Mutating a minibinder against a DUF4258 protein

The binder covers a mixed surface on a DUF4258 domain-containing protein from Pseudomonadota: strands bearing hydrophobic and basic side chains, a helical stretch with histidine and arginines, and neighboring loops.

Target sequence: MFCRRFERQVHVTRHARERMLERNISEAQLVELLETGDTRFKDDTRLWIAKAFPKRTDNLVCAAVVLEDLLVVKTVMHHFDWEAMP

Starting minibinder, 93 residues: LLKKPPPALRAHILIEQTLEFYMFSIEPPPGKKSGSDAENAGLDRLEALLERLFKEAMAKHAKSPYAADFPKLEAEFLKAREKFRKQRAAQQQ

A model of the two together, with the target as the first chain:
């Protein structure tokens, strides 16, 4: 799995895979999220990426990622709201 | 959707989102140490917020479909907090 936006292979952690299964987030949706979602950086390497998917009822979908040699997906969230971030 | 969620679902979402934000914030990238005094103060406030959110959720939503999830999420939080506190204490030596 490769992300063109960040020029990195994607590594999905065990935790993130479990959350994807629980929340019915496919690998195809994850790729679309990473390539086209709105970003918010915590620092140079850590960011959240989120977007709405038209047919989902639990938007937004968000990934928390780390940009290392790989794009590491640490977790995914649903019902995500930018305004509710602490 | 968020305008319609029942109070118990809203509490569950808020806890999950806040916990994920906390866990993401306490785990620095490889090769980096933990953050500044200001970042640590912000993390202390997040810990206090999570403690309050768990207490309120368990008191107010004990009969909701999510009631069993709150103790599980709290266990995840406490484990992460203990790991973080040990790491921070070691760096102060």
């Amino acid at each position: 799995m490769f992300c063109r936006r960040f020029e990195r292979q994607v590594h999905v952690t065990r935790h993130a895979r479990e959350r994807m299964l629980e929340r019915n987030i496919s690998e195809a949706q994850l790729v679309e999220l990473l390539e086209t979602g709105d970003t918010r950086f915590k620092d140079d390497t850590r960011l959240w990426i989120a977007k709405a998917f038209p047919k989902r009822t639990d938007n937004l979908v968000c990934a928390a990622v780390v940009l290392e040699d790989l794009l590491v997906v640490k977790t995914v969230m649903h019902h995500f709201d930018w305004e509710a971030m602490p | 959707l968020l305008k319609k969620p029942p109070p118990a679902l809203r509490a569950h979402i808020l806890i999950e989102q806040t916990l994920e934000f906390y866990m993401f914030s306490i785990e620095p990238p490889p090769g980096k140490k933990s953050g500044s005094d200001a970042e640590n103060a912000g993390l202390d406030r997040l810990e206090a917020l999570l403690e309050r959110l768990f207490k309120e959720a368990m008191a107010k939503h004990a009969k909701s479909p999510y009631a069993a999830d709150f103790p599980k999420l709290e266990a995840e939080f406490l484990k992460a907090r203990e790991k973080f506190r040990k790491q921070r204490a070691a760096q102060q030596q």

All structures and binding outcomes here are model predictions, and experiments might show something different. Each step mutates the reference, the best design so far, and is compared with it. Mutations always belong to the binder.

Does Glu16Lys+Phe24Asp weaken predicted binding? Yes, it does. In the reference, binder Glu16 forms a salt bridge with target Arg23, while binder Phe24 nestles among target Arg46, Trp48, Ala64, Val65 and Lys74. The variant cannot be placed reliably. Both charge repulsion at position 16 and a carboxylate in a largely nonpolar site are plausible causes.

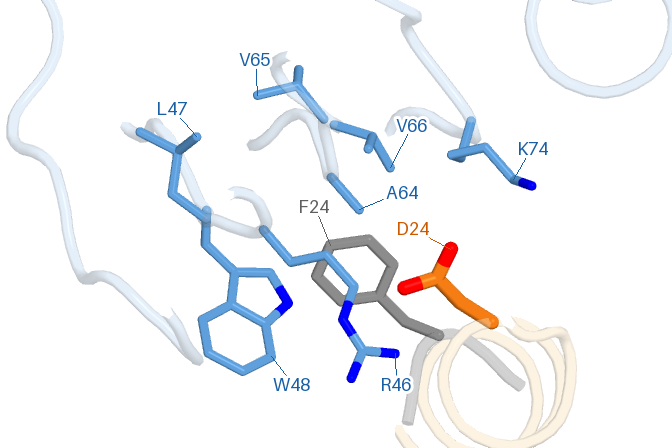
Phe24Asp among target residues including Arg46, Trp48 and Lys74, with the old side chain gray, the new one orange and the target's residues blue. Only one of the repeated predictions is pictured each time, with dashes for its possible hydrogen bonds; the description keeps to bonds found in a majority of the models.

With Phe21Tyr+His61Tyr, does the binder become less sticky? No, it is predicted to be about equally sticky. Binder Tyr21 keeps the phenylalanine's contacts with target Trp48 and Pro86 but not Met85, and position 61 has no lasting contact either way. Elsewhere, binder Glu20 loses target His15 and Arg19, binder Leu46 loses target Pro86, and binder Phe24 gains target Lys42, apparently with little net effect.

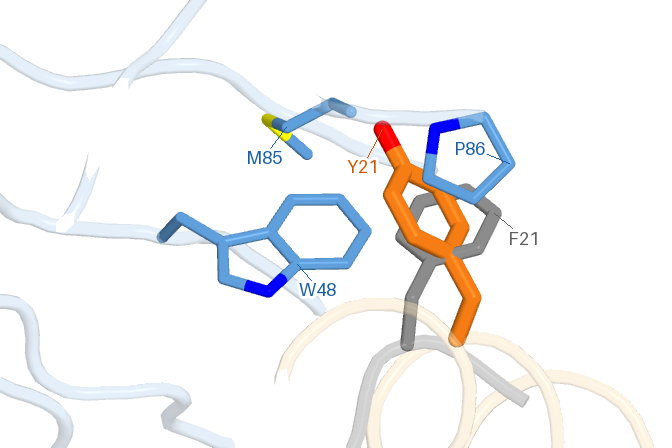
Phe21Tyr beside target Trp48, Met85 and Pro86.

Consider Glu20Asp+Phe24Gln. Does it raise, lower or preserve predicted binding? It lowers it sharply. Binder Glu20 normally hydrogen-bonds to target His15 and Thr75 and pairs with Arg19, but the variant has no dependable bound arrangement. Aspartate may be too short for those partners, and glutamine lacks the broad nonpolar face of Phe24.

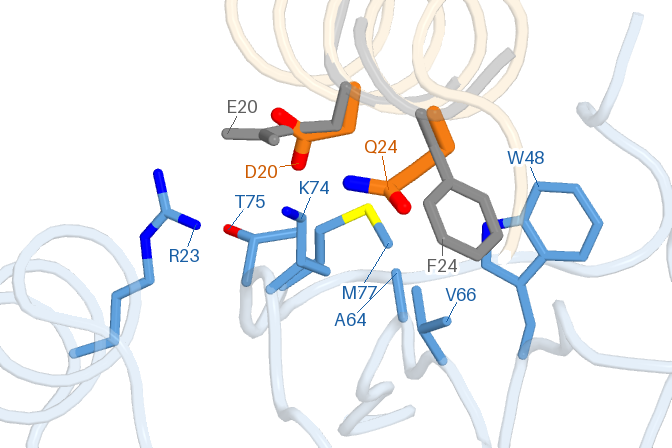
Glu20Asp+Phe24Gln laid onto the earlier design's pose, near target Trp48, Lys74, Thr75 and Met77.

Is Phe21Tyr+Glu27Pro predicted to improve on the reference? No, the two are roughly equal. Binder Tyr21 retains the packing against target Trp48, Met85 and Pro86. Proline gives up Glu27's salt bridge to target Lys74 and backbone hydrogen bond to target Arg46, and binder Pro29 and Pro30 lose their contacts too. These loop interactions seem dispensable here.

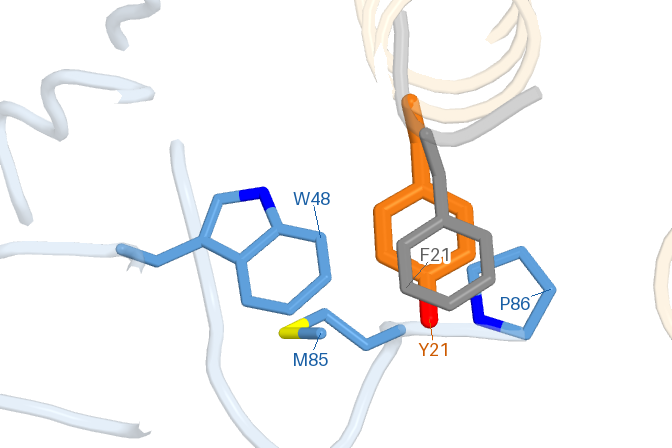
Phe21Tyr with target Trp48, Met85 and Pro86.

What is the verdict on Ile13Ala+Glu27Asp: a help, a hindrance or neither? A predicted help, and this variant becomes the reference. Binder Ala13 rests against target His79, as isoleucine did. Binder Asp27 only grazes target Arg46 and Lys74, to which glutamate was bonded, and binder Pro30 leaves target Glu68. The contacts do not explain the gain.

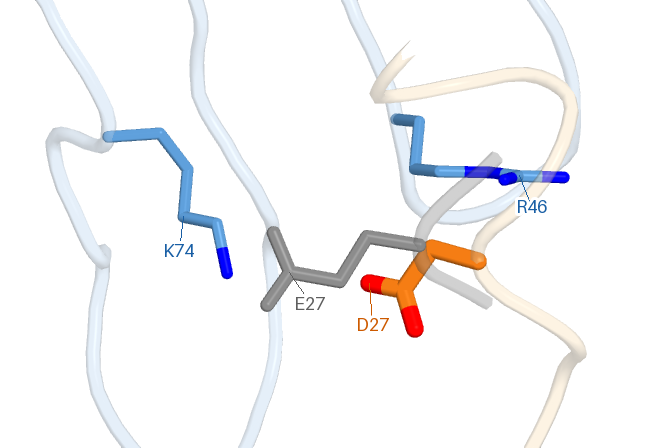
Glu27Asp beside target Arg46 and Lys74.

Does Leu9Met+Glu76Lys weaken binding? Yes, in the model it does. Binder Leu9 leans on target His79, whereas methionine finds no stable partner. Binder Lys76 replaces a salt bridge to target Arg19 with a glancing touch on His15. The cost could come from lost packing, from a positive charge near arginine, or from both.

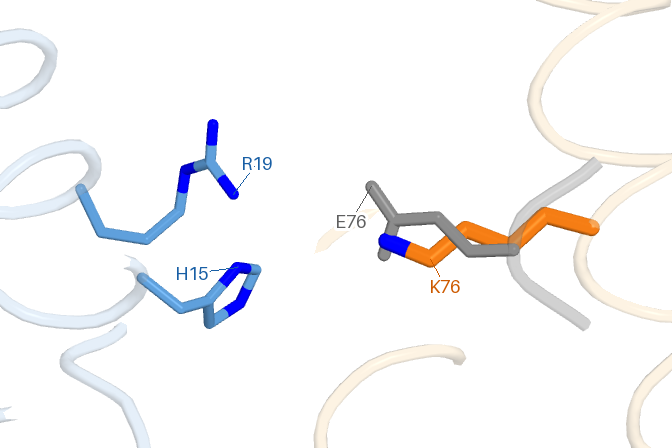
Glu76Lys near target His15 and Arg19.

Does Leu1Ile+Leu46Phe make the binder less sticky? Yes, it is predicted to be less sticky. Neither residue at binder position 1 holds a contact, and Phe46 meets target Pro86 just as leucine did. The larger ring may fit less comfortably, but the contacts leave the result unexplained.

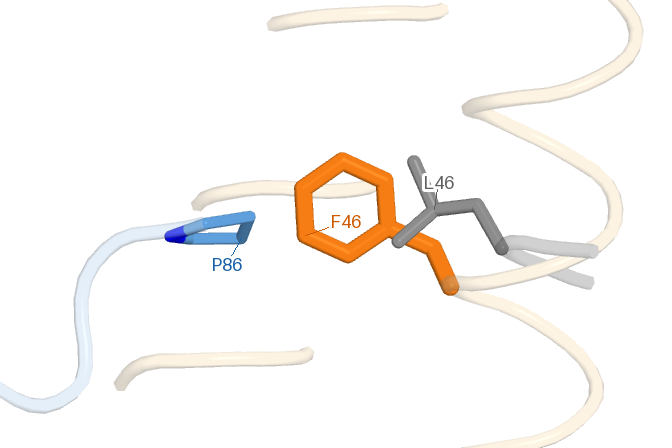
Leu46Phe beside target Pro86.

Consider Leu9Glu+Leu14Lys. Is modelled binding raised, lowered or preserved? It is lowered. Binder Glu9 merely brushes target His79, where leucine was packed, and position 14 remains at the fringe of target Ala84. Binder Glu76 also loses its salt bridge to target Arg19. A need for leucine's packing at position 9 would fit, although neither mutation is tested alone.

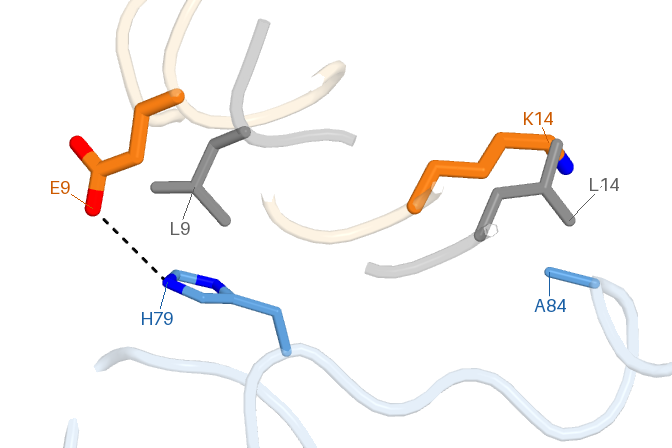
Leu9Glu+Leu14Lys near target His79 and Ala84.

Is Leu9His+Ala13His expected to be an improvement on the reference? No, it is a setback. Both original binder residues lie against target His79. Afterward, binder His9 has no lasting contact and His13 only skims target His78. Polar rings may suit this part of the helix less well than aliphatic side chains do.

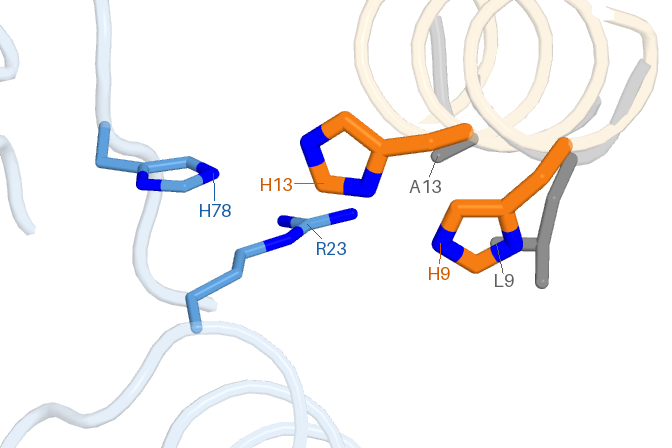
Leu9His+Ala13His near target Arg23 and His78, with the old binder laid onto the new pose.

Is Leu1Gln+Glu76Asp a help, a hindrance or neither? Neither, really, according to the prediction. Binder position 1 stays without a steady partner, and the shorter Asp76 drops the salt bridge to target Arg19. That bridge thus appears optional, so its loss alone probably does not explain the earlier declines.

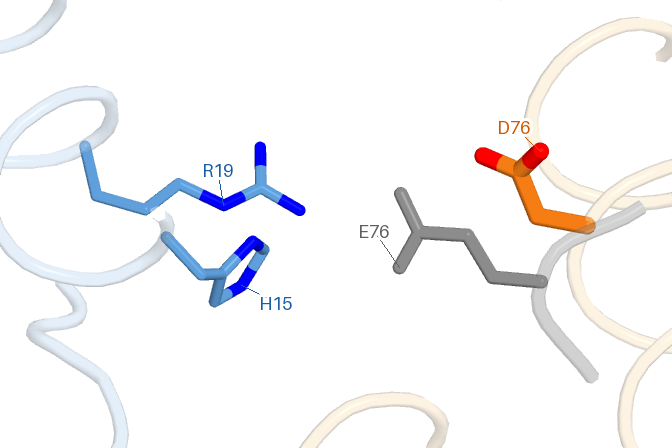
Glu76Asp near target His15 and Arg19.

Does Ala13Gln+Phe24Tyr weaken computed binding? Yes, greatly. In the reference, binder Ala13 touches target His79, and binder Phe24 fills the site lined by target Trp48, Ala64, Val65 and Val66. The variant yields no trustworthy complex. That site may have no room or partner for tyrosine's hydroxyl, though the larger, polar Gln13 could also contribute.

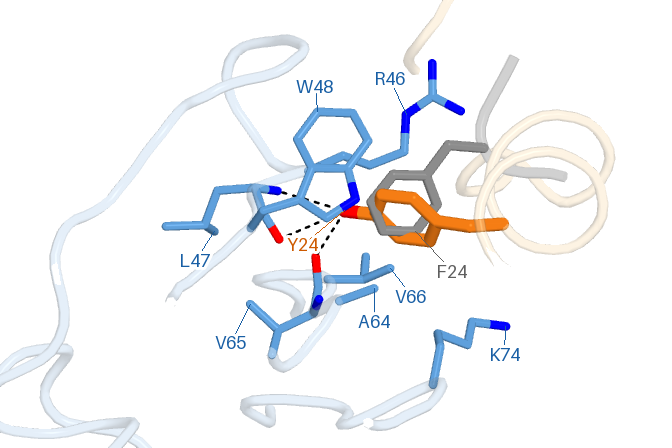
Phe24Tyr among target Arg46, Leu47, Trp48, Ala64, Val65, Val66 and Lys74.

With Glu16Asp+Ser25Pro, does the binder lose stickiness? Yes, it is predicted to lose a great deal. Beforehand, binder Glu16 pairs with target Arg23, and binder Ser25 lightly touches target Lys42 and Arg46. Afterward, the binder's placement is uncertain. Aspartate may fall short of the arginine, and proline, lacking a backbone NH, may distort the helix next to binder Phe24.

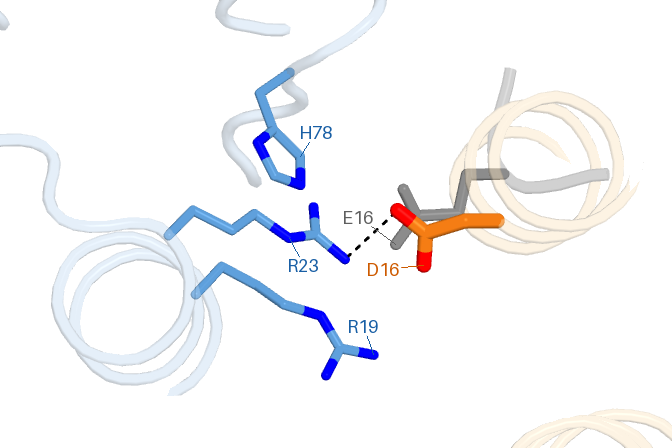
Glu16Asp near target Arg19, Arg23 and His78.

Consider Phe21Tyr+Ser25Met. Does it raise, lower or preserve predicted binding? It raises it substantially, and both mutations enter the reference. Binder Met25 lies against target Lys42, which serine scarcely reached, while binder Tyr21 keeps target Trp48, Met85 and Pro86. Binder Glu20 also gains a salt bridge to target Arg23. Methionine's flexible chain plausibly suits the hydrocarbon stem of lysine. Earlier pairs containing Phe21Tyr were neutral, which hints at a role for Met25 without isolating it.

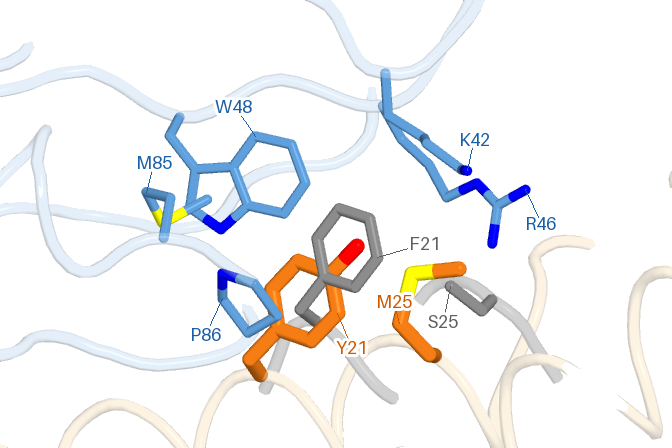
Phe21Tyr+Ser25Met with target Lys42, Arg46, Trp48, Met85 and Pro86.

Is Gln17Met+Met25Trp predicted to improve on the reference? No, it falls far behind. Binder Met17 keeps glutamine's contact with target Phe80 and adds Ala84 and Met85, but loses the hydrogen bond to the backbone of target Asp81. Binder Trp25 still meets target Lys42. In the binder's loop, Asp27 gains a backbone hydrogen bond to target Arg46 and Pro29 loses target Val66. The missing glutamine bond or tryptophan's bulk may outweigh the added contacts.

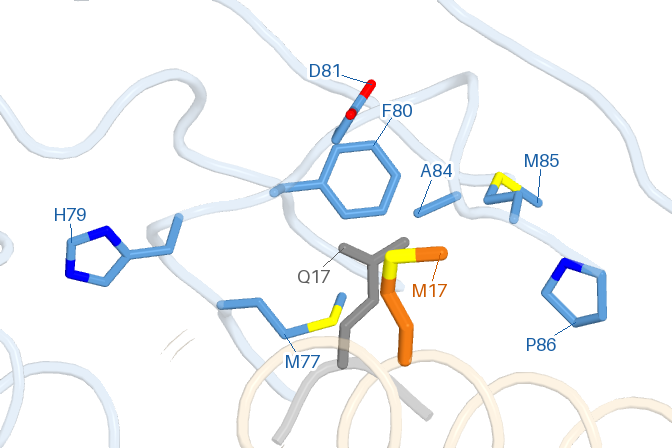
Gln17Met near target Phe80, Asp81, Ala84 and Met85.

Would Met25Gln+Lys32Met help, hinder or do neither? It is predicted to hinder badly. Binder Gln25 stays against target Lys42 and even adds a hydrogen bond to it. Binder Met32 trades lysine's salt bridge with target Asp44 for packing against Asp43. The lost charge pair, the greater polarity at position 25, or both may be responsible.

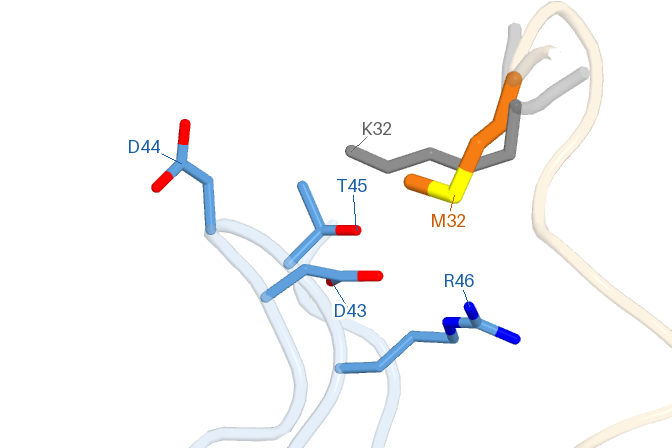
Lys32Met beside target Asp43, Asp44, Thr45 and Arg46.

Does Leu1Ser+Pro5Leu weaken predicted binding? No, it strengthens it, and the variant becomes the reference. Neither binder position had a steady contact before. Now Leu5 settles against target His79, Ser1 grazes target Asp81, and binder Leu2 gains packing and a backbone hydrogen bond with that aspartate. Together the mutations may let the binder's N-terminus lie along this target loop.

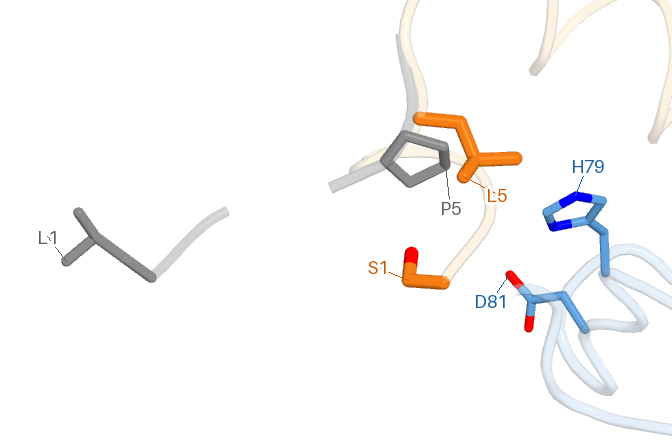
Leu1Ser+Pro5Leu near target His79 and Asp81.

This variant is the best overall and is predicted to bind far better than the start. It carries Leu1Ser+Pro5Leu+Ile13Ala+Phe21Tyr+Ser25Met+Glu27Asp.

Final sequence: SLKKLPPALRAHALIEQTLEYYMFMIDPPPGKKSGSDAENAGLDRLEALLERLFKEAMAKHAKSPYAADFPKLEAEFLKAREKFRKQRAAQQQ

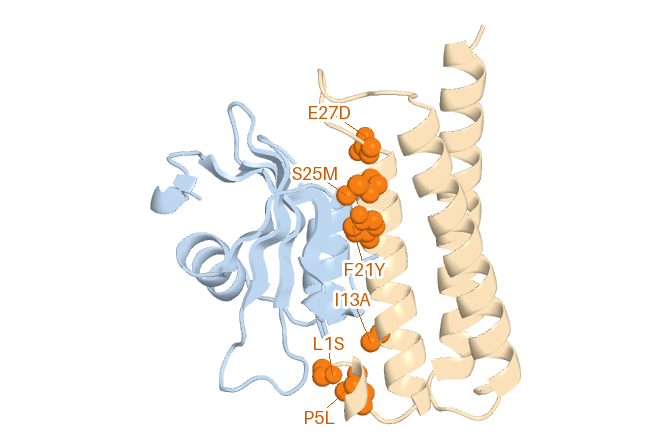
The whole final complex, with the target pale blue, the binder pale orange and side chains that differ from the start as orange spheres.

The predictions favor a binder whose first helix carries the interface. They favor phenylalanine at 24 against the target's strands, either phenylalanine or tyrosine at 21 beside target Trp48, and methionine at 25 along target Lys42. Around this core, they favor glutamates at 16 and 20 facing target His15 and Arg23, glutamine at 17 for the backbone of target Asp81, and lysine at 32 for target Asp44. Target His79 is best served by aliphatic neighbors: binder leucines at 2, 5 and 9, and alanine at 13. Salt bridges from binder positions 27 and 76 appear optional.

Because the mutations come in pairs, these preferences are inferences. With that caution, the predictions argue against polar groups at binder position 24, shortened acids at 16 or 20, and charge reversal at 16 or 76. They also disfavor replacing binder Leu9, Gln17 or Lys32, enlarging Leu46 to phenylalanine, placing large polar side chains at 13, or putting proline, tryptophan or glutamine at 25.